# Fitting a nanobody to an epimerase surface

The only phenylalanine in this target sequence sits in a loop, beside a short strand and flanked by helices. That patch is the site for a 121-residue nanobody aimed at an NAD-dependent epimerase/dehydratase family protein from Mycolicibacterium sp., of which the sequence may be just one domain. Every structure and outcome here is computed, and none has been tested in the lab.

Target: MGDKVIVTGGAGVIGQAICRRLVGSCYRPIAADLPDALRANDFSDGHMDVVAMDVADRESVQSAVGSVVADG

Starting nanobody: EVQLVESGGGLVQPGGSLRLSCAASGSNFDFYNMAWYRQAPGKGRELVAGITIFGSTNYADSVKGRFTISRDNAKNTLYLQMNSLRPEDTAVYYCAFGYLYRRYGITLNYWGQGTLVTVSS

Here is the predicted structure of the unmutated complex.
């Protein structure tokens, strides 16, 4: 199992490209973005791990990162 | 610090119905993947139903067709409608949420205290 990497802005064009490159290098990227951005970019099919996060909100970041860390 | 408060549990006869509620504090309810788990005496916790930030739902085979998970983002509340209850549905039911959505399901890191459902004659 590869290392987890959180990619902020992961639902955006650049973020998705970074996530694809990370998979090709045997990492486990997690695309982090606002819920609306995740919905708009068709992540519902589960092709990539995602985490809902608002980078401007400290509590959101702490909770989302906590969920990723607790997942192992 | 989000708090989850389950309610709606109780004693019910076989074939009866209950609706569980889980109220969440805070403003980020839209960010949550949520689920109901249950734990019967002497057993581990098992998934009952889940709902993602995308609105997709999944159910344990043992409850499909009888239980319905739903959420009301305006009220910050998760629901479980349980119909056609059986004695084997007796358990403590837990509301849970997490932010991580994985290929094979959602990850749940934050848990309520539970509400007891007893199905007995």
């Amino acid at each position: 199992m590869g290392d987890k990497v959180i990619v902020t802005g992961g639902a955006g064009v650049i973020g998705q490209a970074i996530c694809r490159r990370l998979v090709g290098s045997c990492y486990r990227p997690i695309a982090a973005d606002l819920p609306d951005a995740l919905r708009a970019n068709d992540f519902s099919d589960g092709h990539m791990d995602v985490v809902a996060m608002d980078v401007a909100d400290r509590e959101s970041v702490q909770s989302a990162v906590g969920s990723v860390v607790a997942d192992g | 610090e989000v708090q989850l408060v389950e309610s709606g549990g109780g004693l019910v006869q076989p074939g009866g119905s209950l609706r569980l509620s889980c109220a969440a504090s805070g403003s980020n309810f839209d960010f949550y993947n949520m689920a109901w788990y249950r734990q019967a005496p002497g057993k581990g916790r098992e998934l009952v139903a889940g709902i993602t930030i995308f609105g997709s739902t999944n159910y344990a085979d043992s409850v499909k067709g009888r239980f319905t998970i739903s959420r009301d983002n305006a009220k910050n509340t998760l629901y479980l409608q349980m119909n056609s209850l059986r004695p084997e549905d007796t358990a403590v039911y837990y509301c849970a949420f997490g932010y991580l959505y994985r290929r094979y399901g959602i990850t749940l890191n934050y848990w309520g205290q539970g509400t007891l459902v007893t199905v007995s004659s």

Numbering runs sequentially along each chain, without an antibody scheme. All replacements are in the nanobody. Each variant is built on the best design so far, the incumbent, and is carried forward only if it scores higher.

## 1. Can a leucine and a phenylalanine trade places?

In F54L/L100F, CDR2's Phe54 starts against target Leu38, Arg39, Phe43, Ser44 and Val50, and CDR3's Leu100 against target Ile30, Val68 and Asp71. Predicted binding is weaker. No reliable pose emerges, so any role for side-chain shape is conjecture.

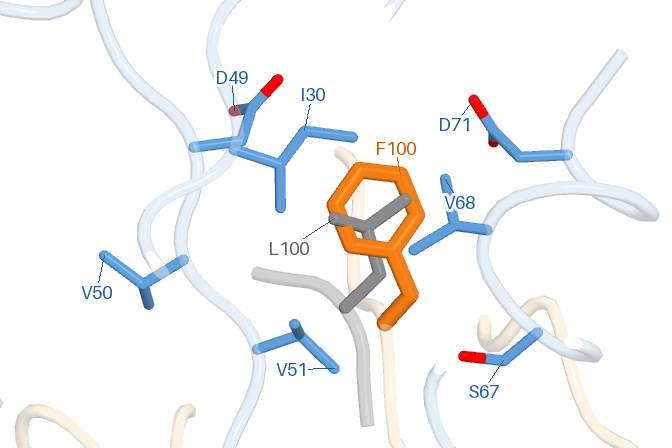
L100F near target Ile30, Val68 and Asp71, with the old side chain gray, the new one orange and target residues blue. Throughout, dashed lines are the polar contacts of just the one model drawn; some don't hold up in repeat predictions, and the text doesn't count them.

## 2. What if two CDR3 tyrosines become charged?

Y101R/Y104D replaces Tyr101, which hydrogen-bonds to the target's Ser44 backbone, touches Gly46 and Val50, and pairs backbones with Val50. Tyr104 has no lasting contact.

Predicted binding improves, making this the incumbent. Arg101 keeps the pairing and hydrogen-bonds to the backbones of target Phe43 and Met48, while binder Arg103 gains contact with target His47 and Met48. Arginine's long, donor-rich side chain plausibly suits the loop's carbonyls, although Asp104, still without a partner, could contribute indirectly.

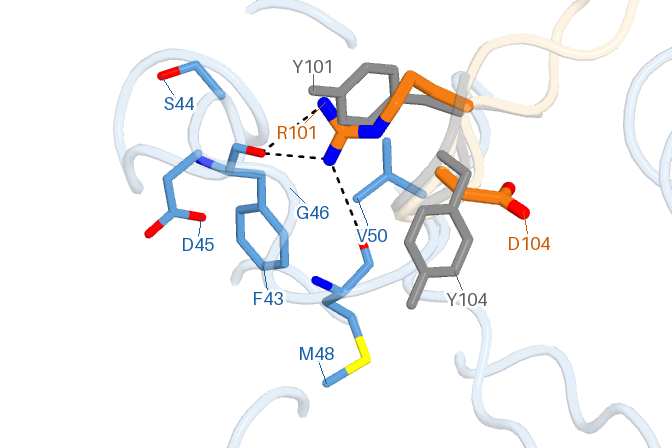
Y101R/Y104D with target Phe43, Ser44, Met48 and Val50.

## 3. How do aspartate and tyrosine fare in CDR3?

L100D/R102Y changes Leu100, beside target Ile30 and Val68, and Arg102, which touches target Asp49 and salt-bridges Asp71 near the like-charged Arg28. Predicted binding is much weaker, and the pose is uncertain. Adding an acid and removing a base may both be costly near the target's aspartates.

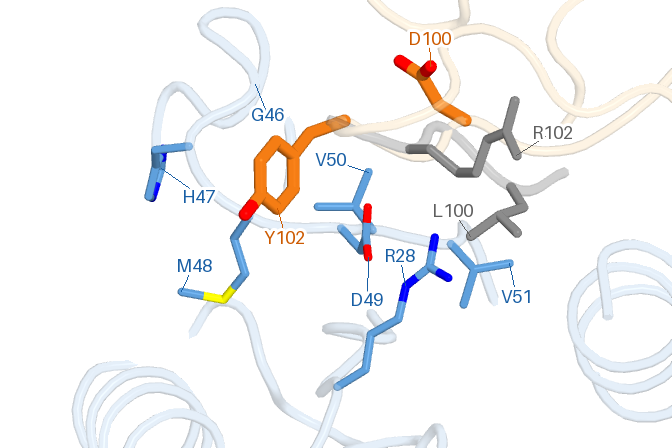
L100D/R102Y with target Arg28, Asp49 and Val51.

## 4. Does position 100 take a positive charge?

S56T/L100R alters Ser56, which grazes target Ser44, and Leu100, which lies against target Ile30, Val68 and Asp71. The variant scores far below the incumbent.

Thr56 still only grazes the target. Arg100 salt-bridges target Asp49 and Asp71, but leaves Val68 and approaches the positive Lys4, and binder Asn109 loses its hydrogen bond to target Ser67. The new salt bridges apparently cannot cover those costs.

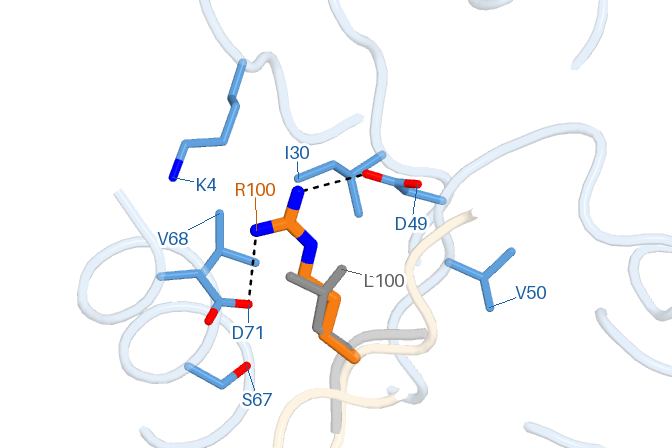
L100R with target Lys4, Ile30, Asp49 and Asp71.

## 5. What about a ring at 56 and an isomer at 100?

S56Y/L100I revisits Ser56, at the edge of target Ser44, and Leu100, on target Ile30, Val68 and Asp71. Predicted binding drops sharply.

Tyr56 now rests on Ser44, while Ile100 trades Ile30 for target Val51 and Ser67. Branching nearer the backbone may seat the loop differently, though the tyrosine could also be responsible.

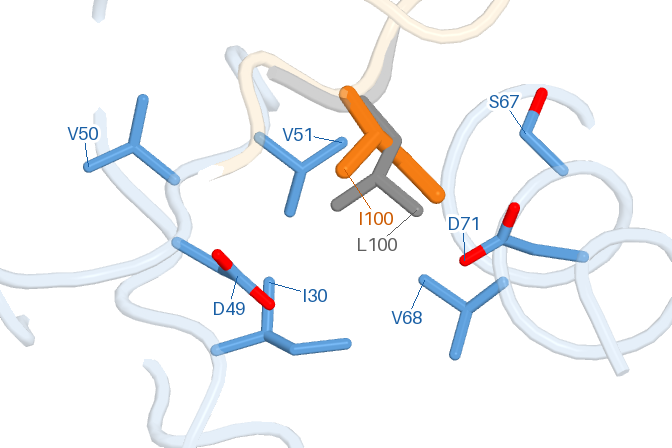
L100I with target Ile30, Val51, Ser67 and Val68.

## 6. Can position 101 be purely hydrophobic?

In I53L/R101F, Ile53 bonds through its backbone to target Arg39, and Arg101 bonds to the backbones of target Phe43, Met48 and Val50. The pair is predicted to destabilize the complex greatly.

Leu53 keeps its bond and Phe101 still pairs with Val50, but the ring cannot supply arginine's side-chain hydrogen bonds. Binder Leu100 also loses target Ile30 and Val68, suggesting a wider shift in CDR3.

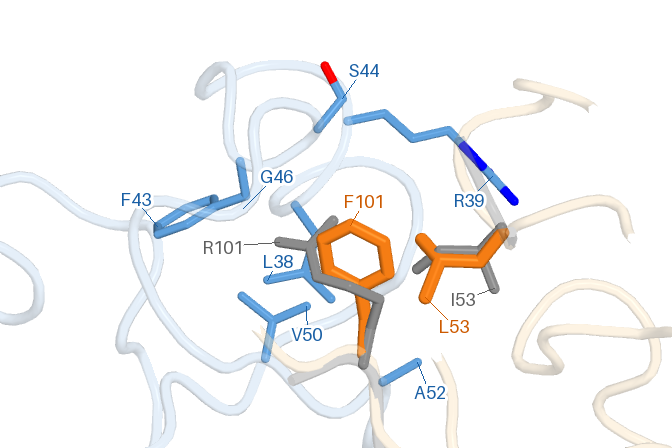
I53L/R101F with target Arg39, Phe43, Ser44 and Val50.

## 7. What do polar replacements do in CDR1 and CDR2?

N28E/I53S changes Asn28, which brushes target Asp57 and Ser60, and Ile53, whose backbone bonds to target Arg39. Predicted binding is greatly reduced.

Glu28 gains a hydrogen bond to the Ser60 backbone but sits near target Asp57 and Glu59, where repulsion is likely. Ser53 keeps its bond to Arg39, while binder Asp30 loses its own.

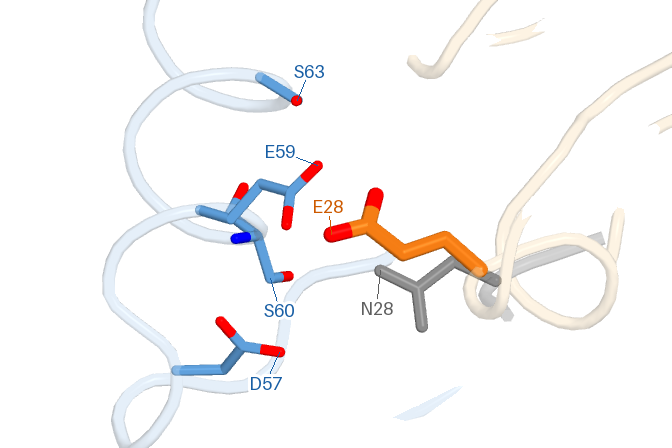
N28E with target Asp57, Glu59 and Ser60.

## 8. Can a charge move from CDR3 to CDR1?

F31E/R102I replaces Phe31, nestled against target Pro35, Ala52, Met53 and Asp54, and Arg102, salt-bridged to target Asp71. The result falls far below the incumbent, with no dependable pose. An acid beside Asp54 and the removal of the salt bridge are both plausible causes.

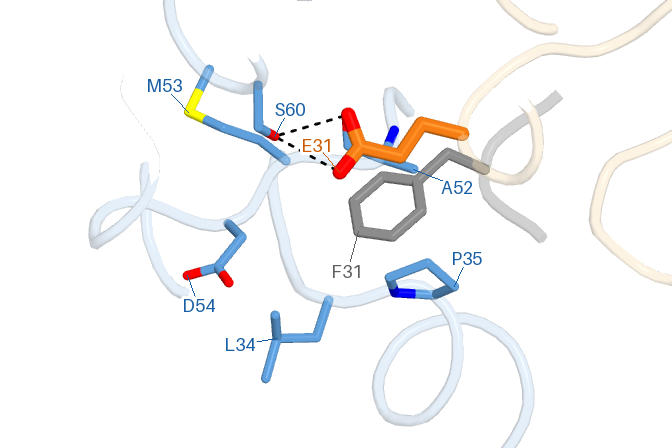
F31E with target Pro35, Ala52, Met53 and Asp54.

## 9. Can the CDR2 ring shift by one position?

I53W/F54T enlarges Ile53, backbone-bonded to target Arg39, and shrinks Phe54, which covers target Leu38, Phe43 and Val50. Predicted binding is far weaker. The complex cannot be placed with confidence, perhaps because threonine leaves that hydrophobic patch uncovered or tryptophan crowds it.

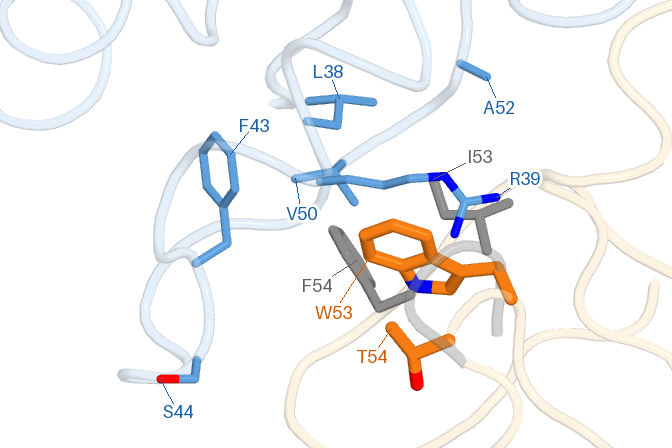
I53W/F54T with target Leu38, Arg39, Phe43 and Val50.

## 10. How does leucine serve at 31 and 109?

F31L/N109L replaces Phe31, on target Pro35 and Met53, and Asn109, hydrogen-bonded to target Ser67. Predicted binding falls steeply, leaving no trustworthy pose. Leucine offers neither a flat ring nor a polar tip, and either absence might matter.

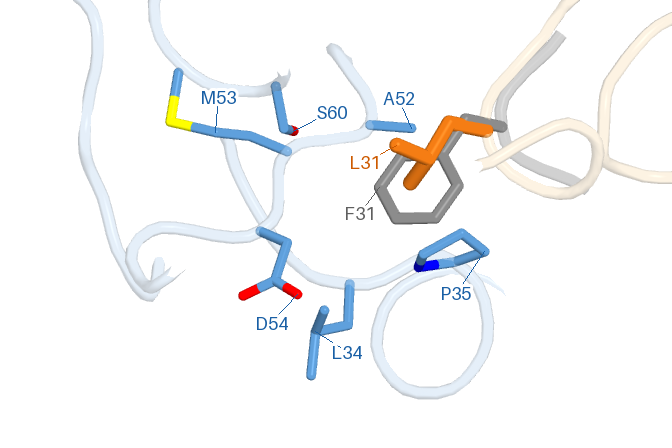
F31L with target Pro35, Ala52, Met53 and Asp54.

## 11. What happens when two neighbours of target Arg39 change?

In D30N/F54L, Asp30 touches target Pro35 and holds Arg39 by a salt bridge and a backbone bond, while Phe54 spans the patch around target Phe43. The variant scores far lower.

Asn30 merely brushes Pro35, and Leu54 retains only target Leu38 and Phe43. Binder Thr107 and Asn109 lose their hydrogen bonds too, so releasing Arg39 may disturb the whole pose.

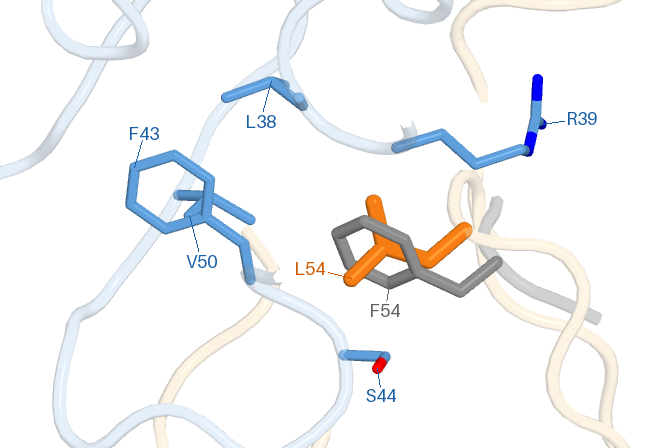
F54L with target Leu38, Arg39, Phe43 and Val50.

## 12. Do glycine and lysine suit the middle of CDR3?

L100G/R101K changes Leu100, against target Ile30 and Val68, and Arg101, bonded to the target's Phe43 and Met48 backbones. Predicted binding is much reduced, with no settled pose. Lysine preserves the charge but lacks arginine's forked tip, and glycine may loosen the loop.

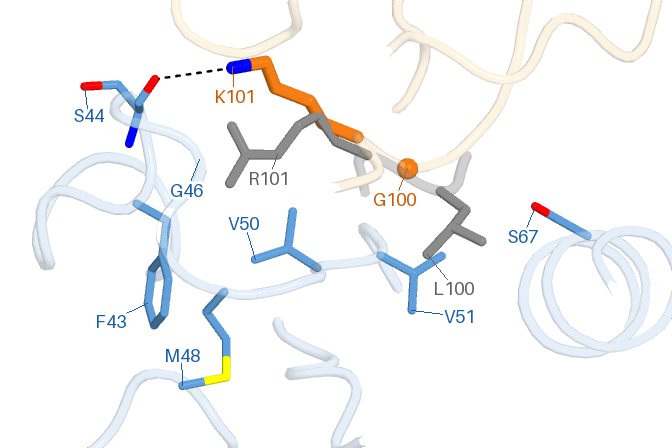
L100G/R101K with target Phe43, Met48, Val50 and Val51.

## 13. What does valine do at 53 and 101?

I53V/R101V shortens Ile53, backbone-bonded to target Arg39, and Arg101, which reaches target Phe43 and Met48. Strong destabilization of the complex is predicted.

Val53 keeps its bond and adds target Pro35. Val101 still pairs with target Val50 but loses both bonds to the loop, suggesting that backbone pairing alone is insufficient.

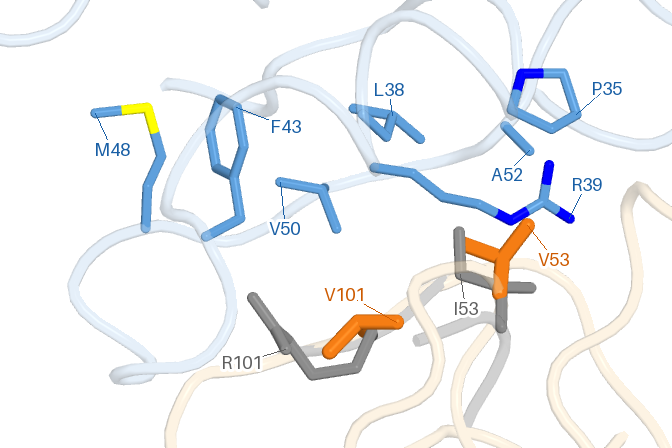
I53V/R101V with target Pro35, Arg39, Met48 and Val50.

## 14. Is there room for rings later in CDR3?

R103Y/T107H replaces Arg103, which lies along target Gly46, His47 and Met48 and salt-bridges Asp49, and Thr107, hydrogen-bonded to target Asp71. This variant scores below the incumbent.

His107 keeps the bond to Asp71, whereas Tyr103 retains only a backbone bond to Asp49. The lost salt bridge and loop contacts are the likelier explanation.

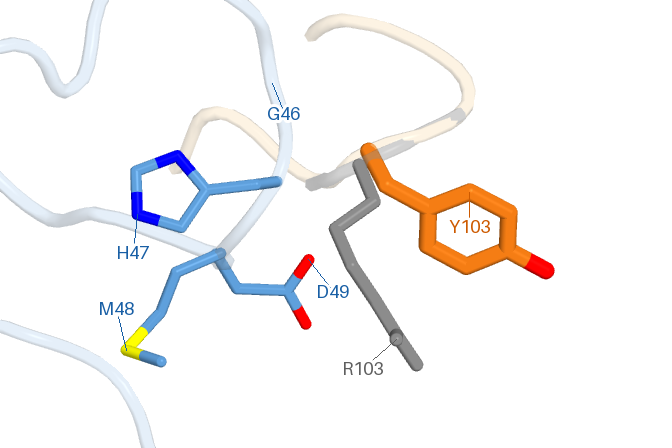
R103Y with target Gly46, His47, Met48 and Asp49.

## 15. How do adjacent beta-branched residues behave?

L100I/R101V alters Leu100, on target Ile30 and Val68, and Arg101, bonded to target Phe43 and Met48. Predicted binding is far weaker.

As before, Ile100 leaves Ile30 for target Val51 and Ser67, and Val101 holds only target Val50. The repeated pattern suggests that reach matters at both positions, though neither replacement is tested alone.

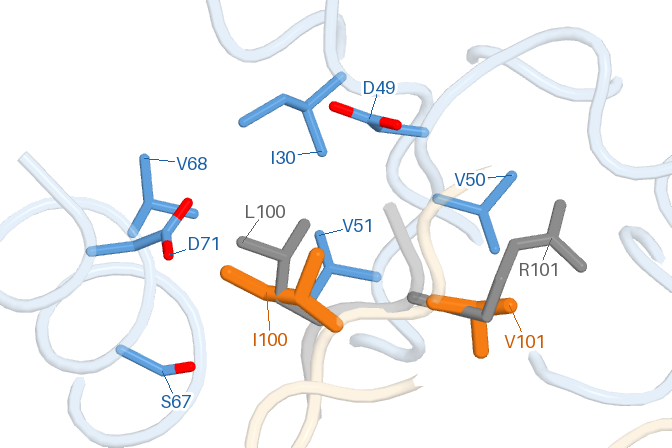
L100I/R101V with target Ile30, Val50, Val51 and Ser67.

## 16. Can two aromatics become small alcohols?

In F31T/Y110S, Phe31 covers target Pro35, Ala52, Met53 and Asp54, while Tyr110 skims target Ser63. Predicted binding is reduced. Thr31 reaches only Ala52 and Ser110 has no lasting contact, so the smaller footprint at 31 probably costs more.

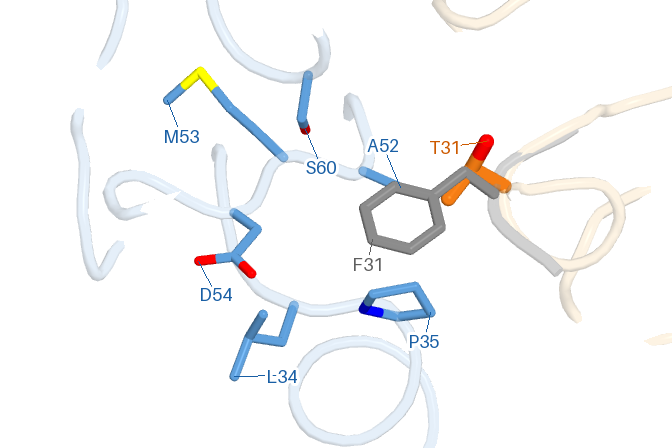
F31T with target Pro35, Ala52, Met53 and Asp54.

## 17. What does tyrosine offer at 31 and 101?

F31Y/R101Y adds a hydroxyl to Phe31, beside target Pro35 and Met53, and reverts Arg101, bonded to target Phe43 and Met48. The variant lands below the incumbent.

Tyr31 keeps the phenylalanine's partners. Tyr101 returns to target Ser44, and binder Arg103 loses target His47 and Met48. This mirrors variant 2 and supports a preference for arginine, although the hydroxyl at 31 may carry its own cost.

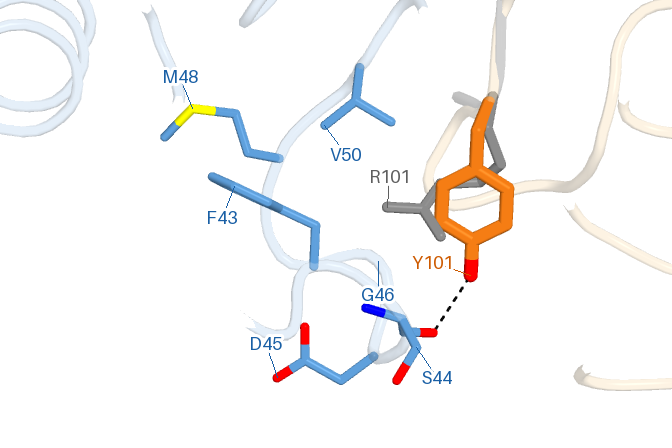
R101Y with target Phe43, Ser44, Met48 and Val50.

## 18. How does leucine serve at 99 and 106?

Y99L/I106L changes Tyr99, resting on target Ser63 and Ala64, and Ile106, which has no persistent contact. Predicted binding is stronger, and this becomes the incumbent.

Leu99 keeps both partners, Leu106 stays off the target, and binder Thr107 settles against target Asp71. A smaller residue may fit the helix better, but these modest changes do not clearly explain the gain.

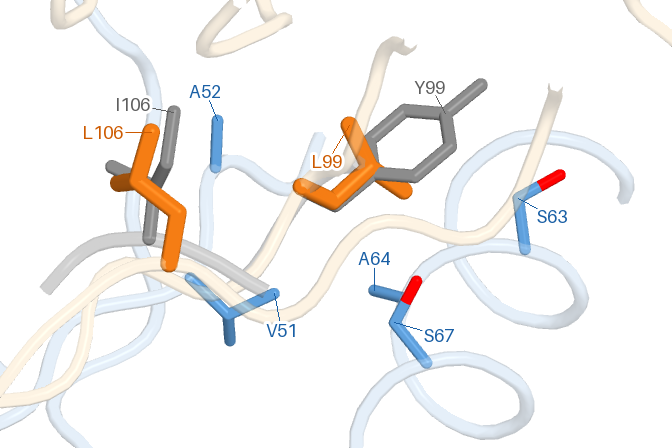
Y99L/I106L with target Ser63, Ala64 and Ser67.

## 19. What do aliphatic replacements do beside this helix?

N28L/L99I replaces Asn28, just touching target Asp57 and Ser60, and Leu99, on target Ser63 and Ala64. It scores far below the incumbent.

Leu28 meets target Glu59 and Ser60, a polar setting for a hydrocarbon. Ile99 trades Ala64 for target Val51 and Ala52, and binder Leu100 loses target Ile30, so CDR3 may have been nudged aside.

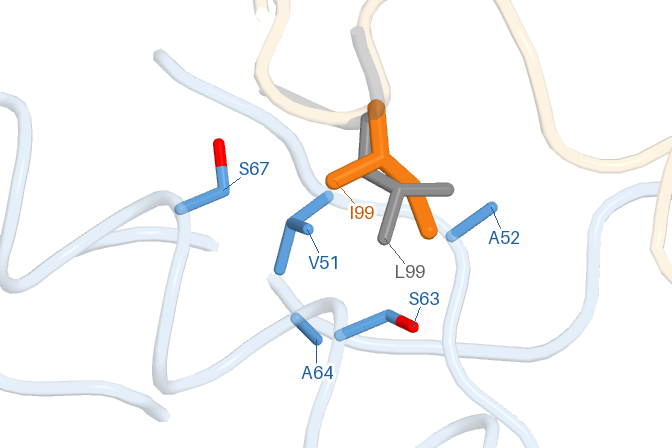
L99I with target Val51, Ala52, Ser63 and Ala64.

## What the target wants

The best design is variant 18, carrying Y99L/Y101R/Y104D/I106L. It scores far above the starting nanobody, and its interface is predicted with confidence.

Final nanobody: EVQLVESGGGLVQPGGSLRLSCAASGSNFDFYNMAWYRQAPGKGRELVAGITIFGSTNYADSVKGRFTISRDNAKNTLYLQMNSLRPEDTAVYYCAFGLLRRRDGLTLNYWGQGTLVTVSS

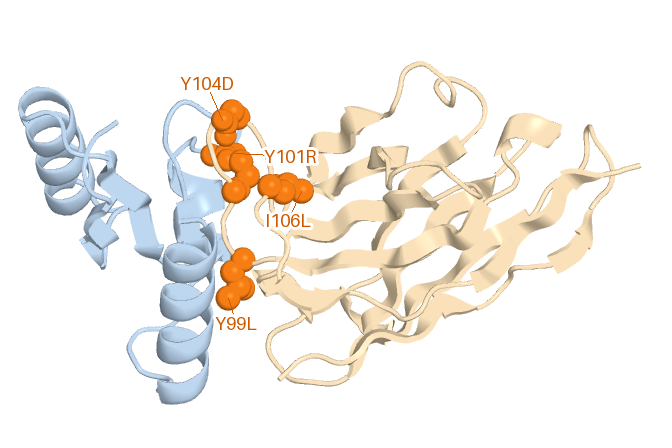
The whole final complex, with the target pale blue, the nanobody pale orange and side chains that differ from the start as orange spheres.

Because replacements came in pairs, individual preferences are inferences. The predictions favor phenylalanine at binder position 31, over target Pro35 and Met53, and at 54, over target Leu38, Phe43 and Val50. They favor leucine at 99, against target Ser63 and Ala64, and at 100, reaching target Ile30.

On the polar side, they favor three consecutive arginines. Binder Arg101 pairs with the target's strand at Val50 and bonds to the loop backbone, while Arg102 and Arg103 salt-bridge target Asp71 and Asp49. Binder Thr107 and Asn109 add hydrogen bonds to target Asp71 and Ser67, and the backbones of binder Asp30 and Ile53 hold target Arg39.

The predictions argue against shrinking either phenylalanine, putting isoleucine at 99 or 100, placing a charge at 100, giving up the arginines, or bringing acids near the target's acidic residues.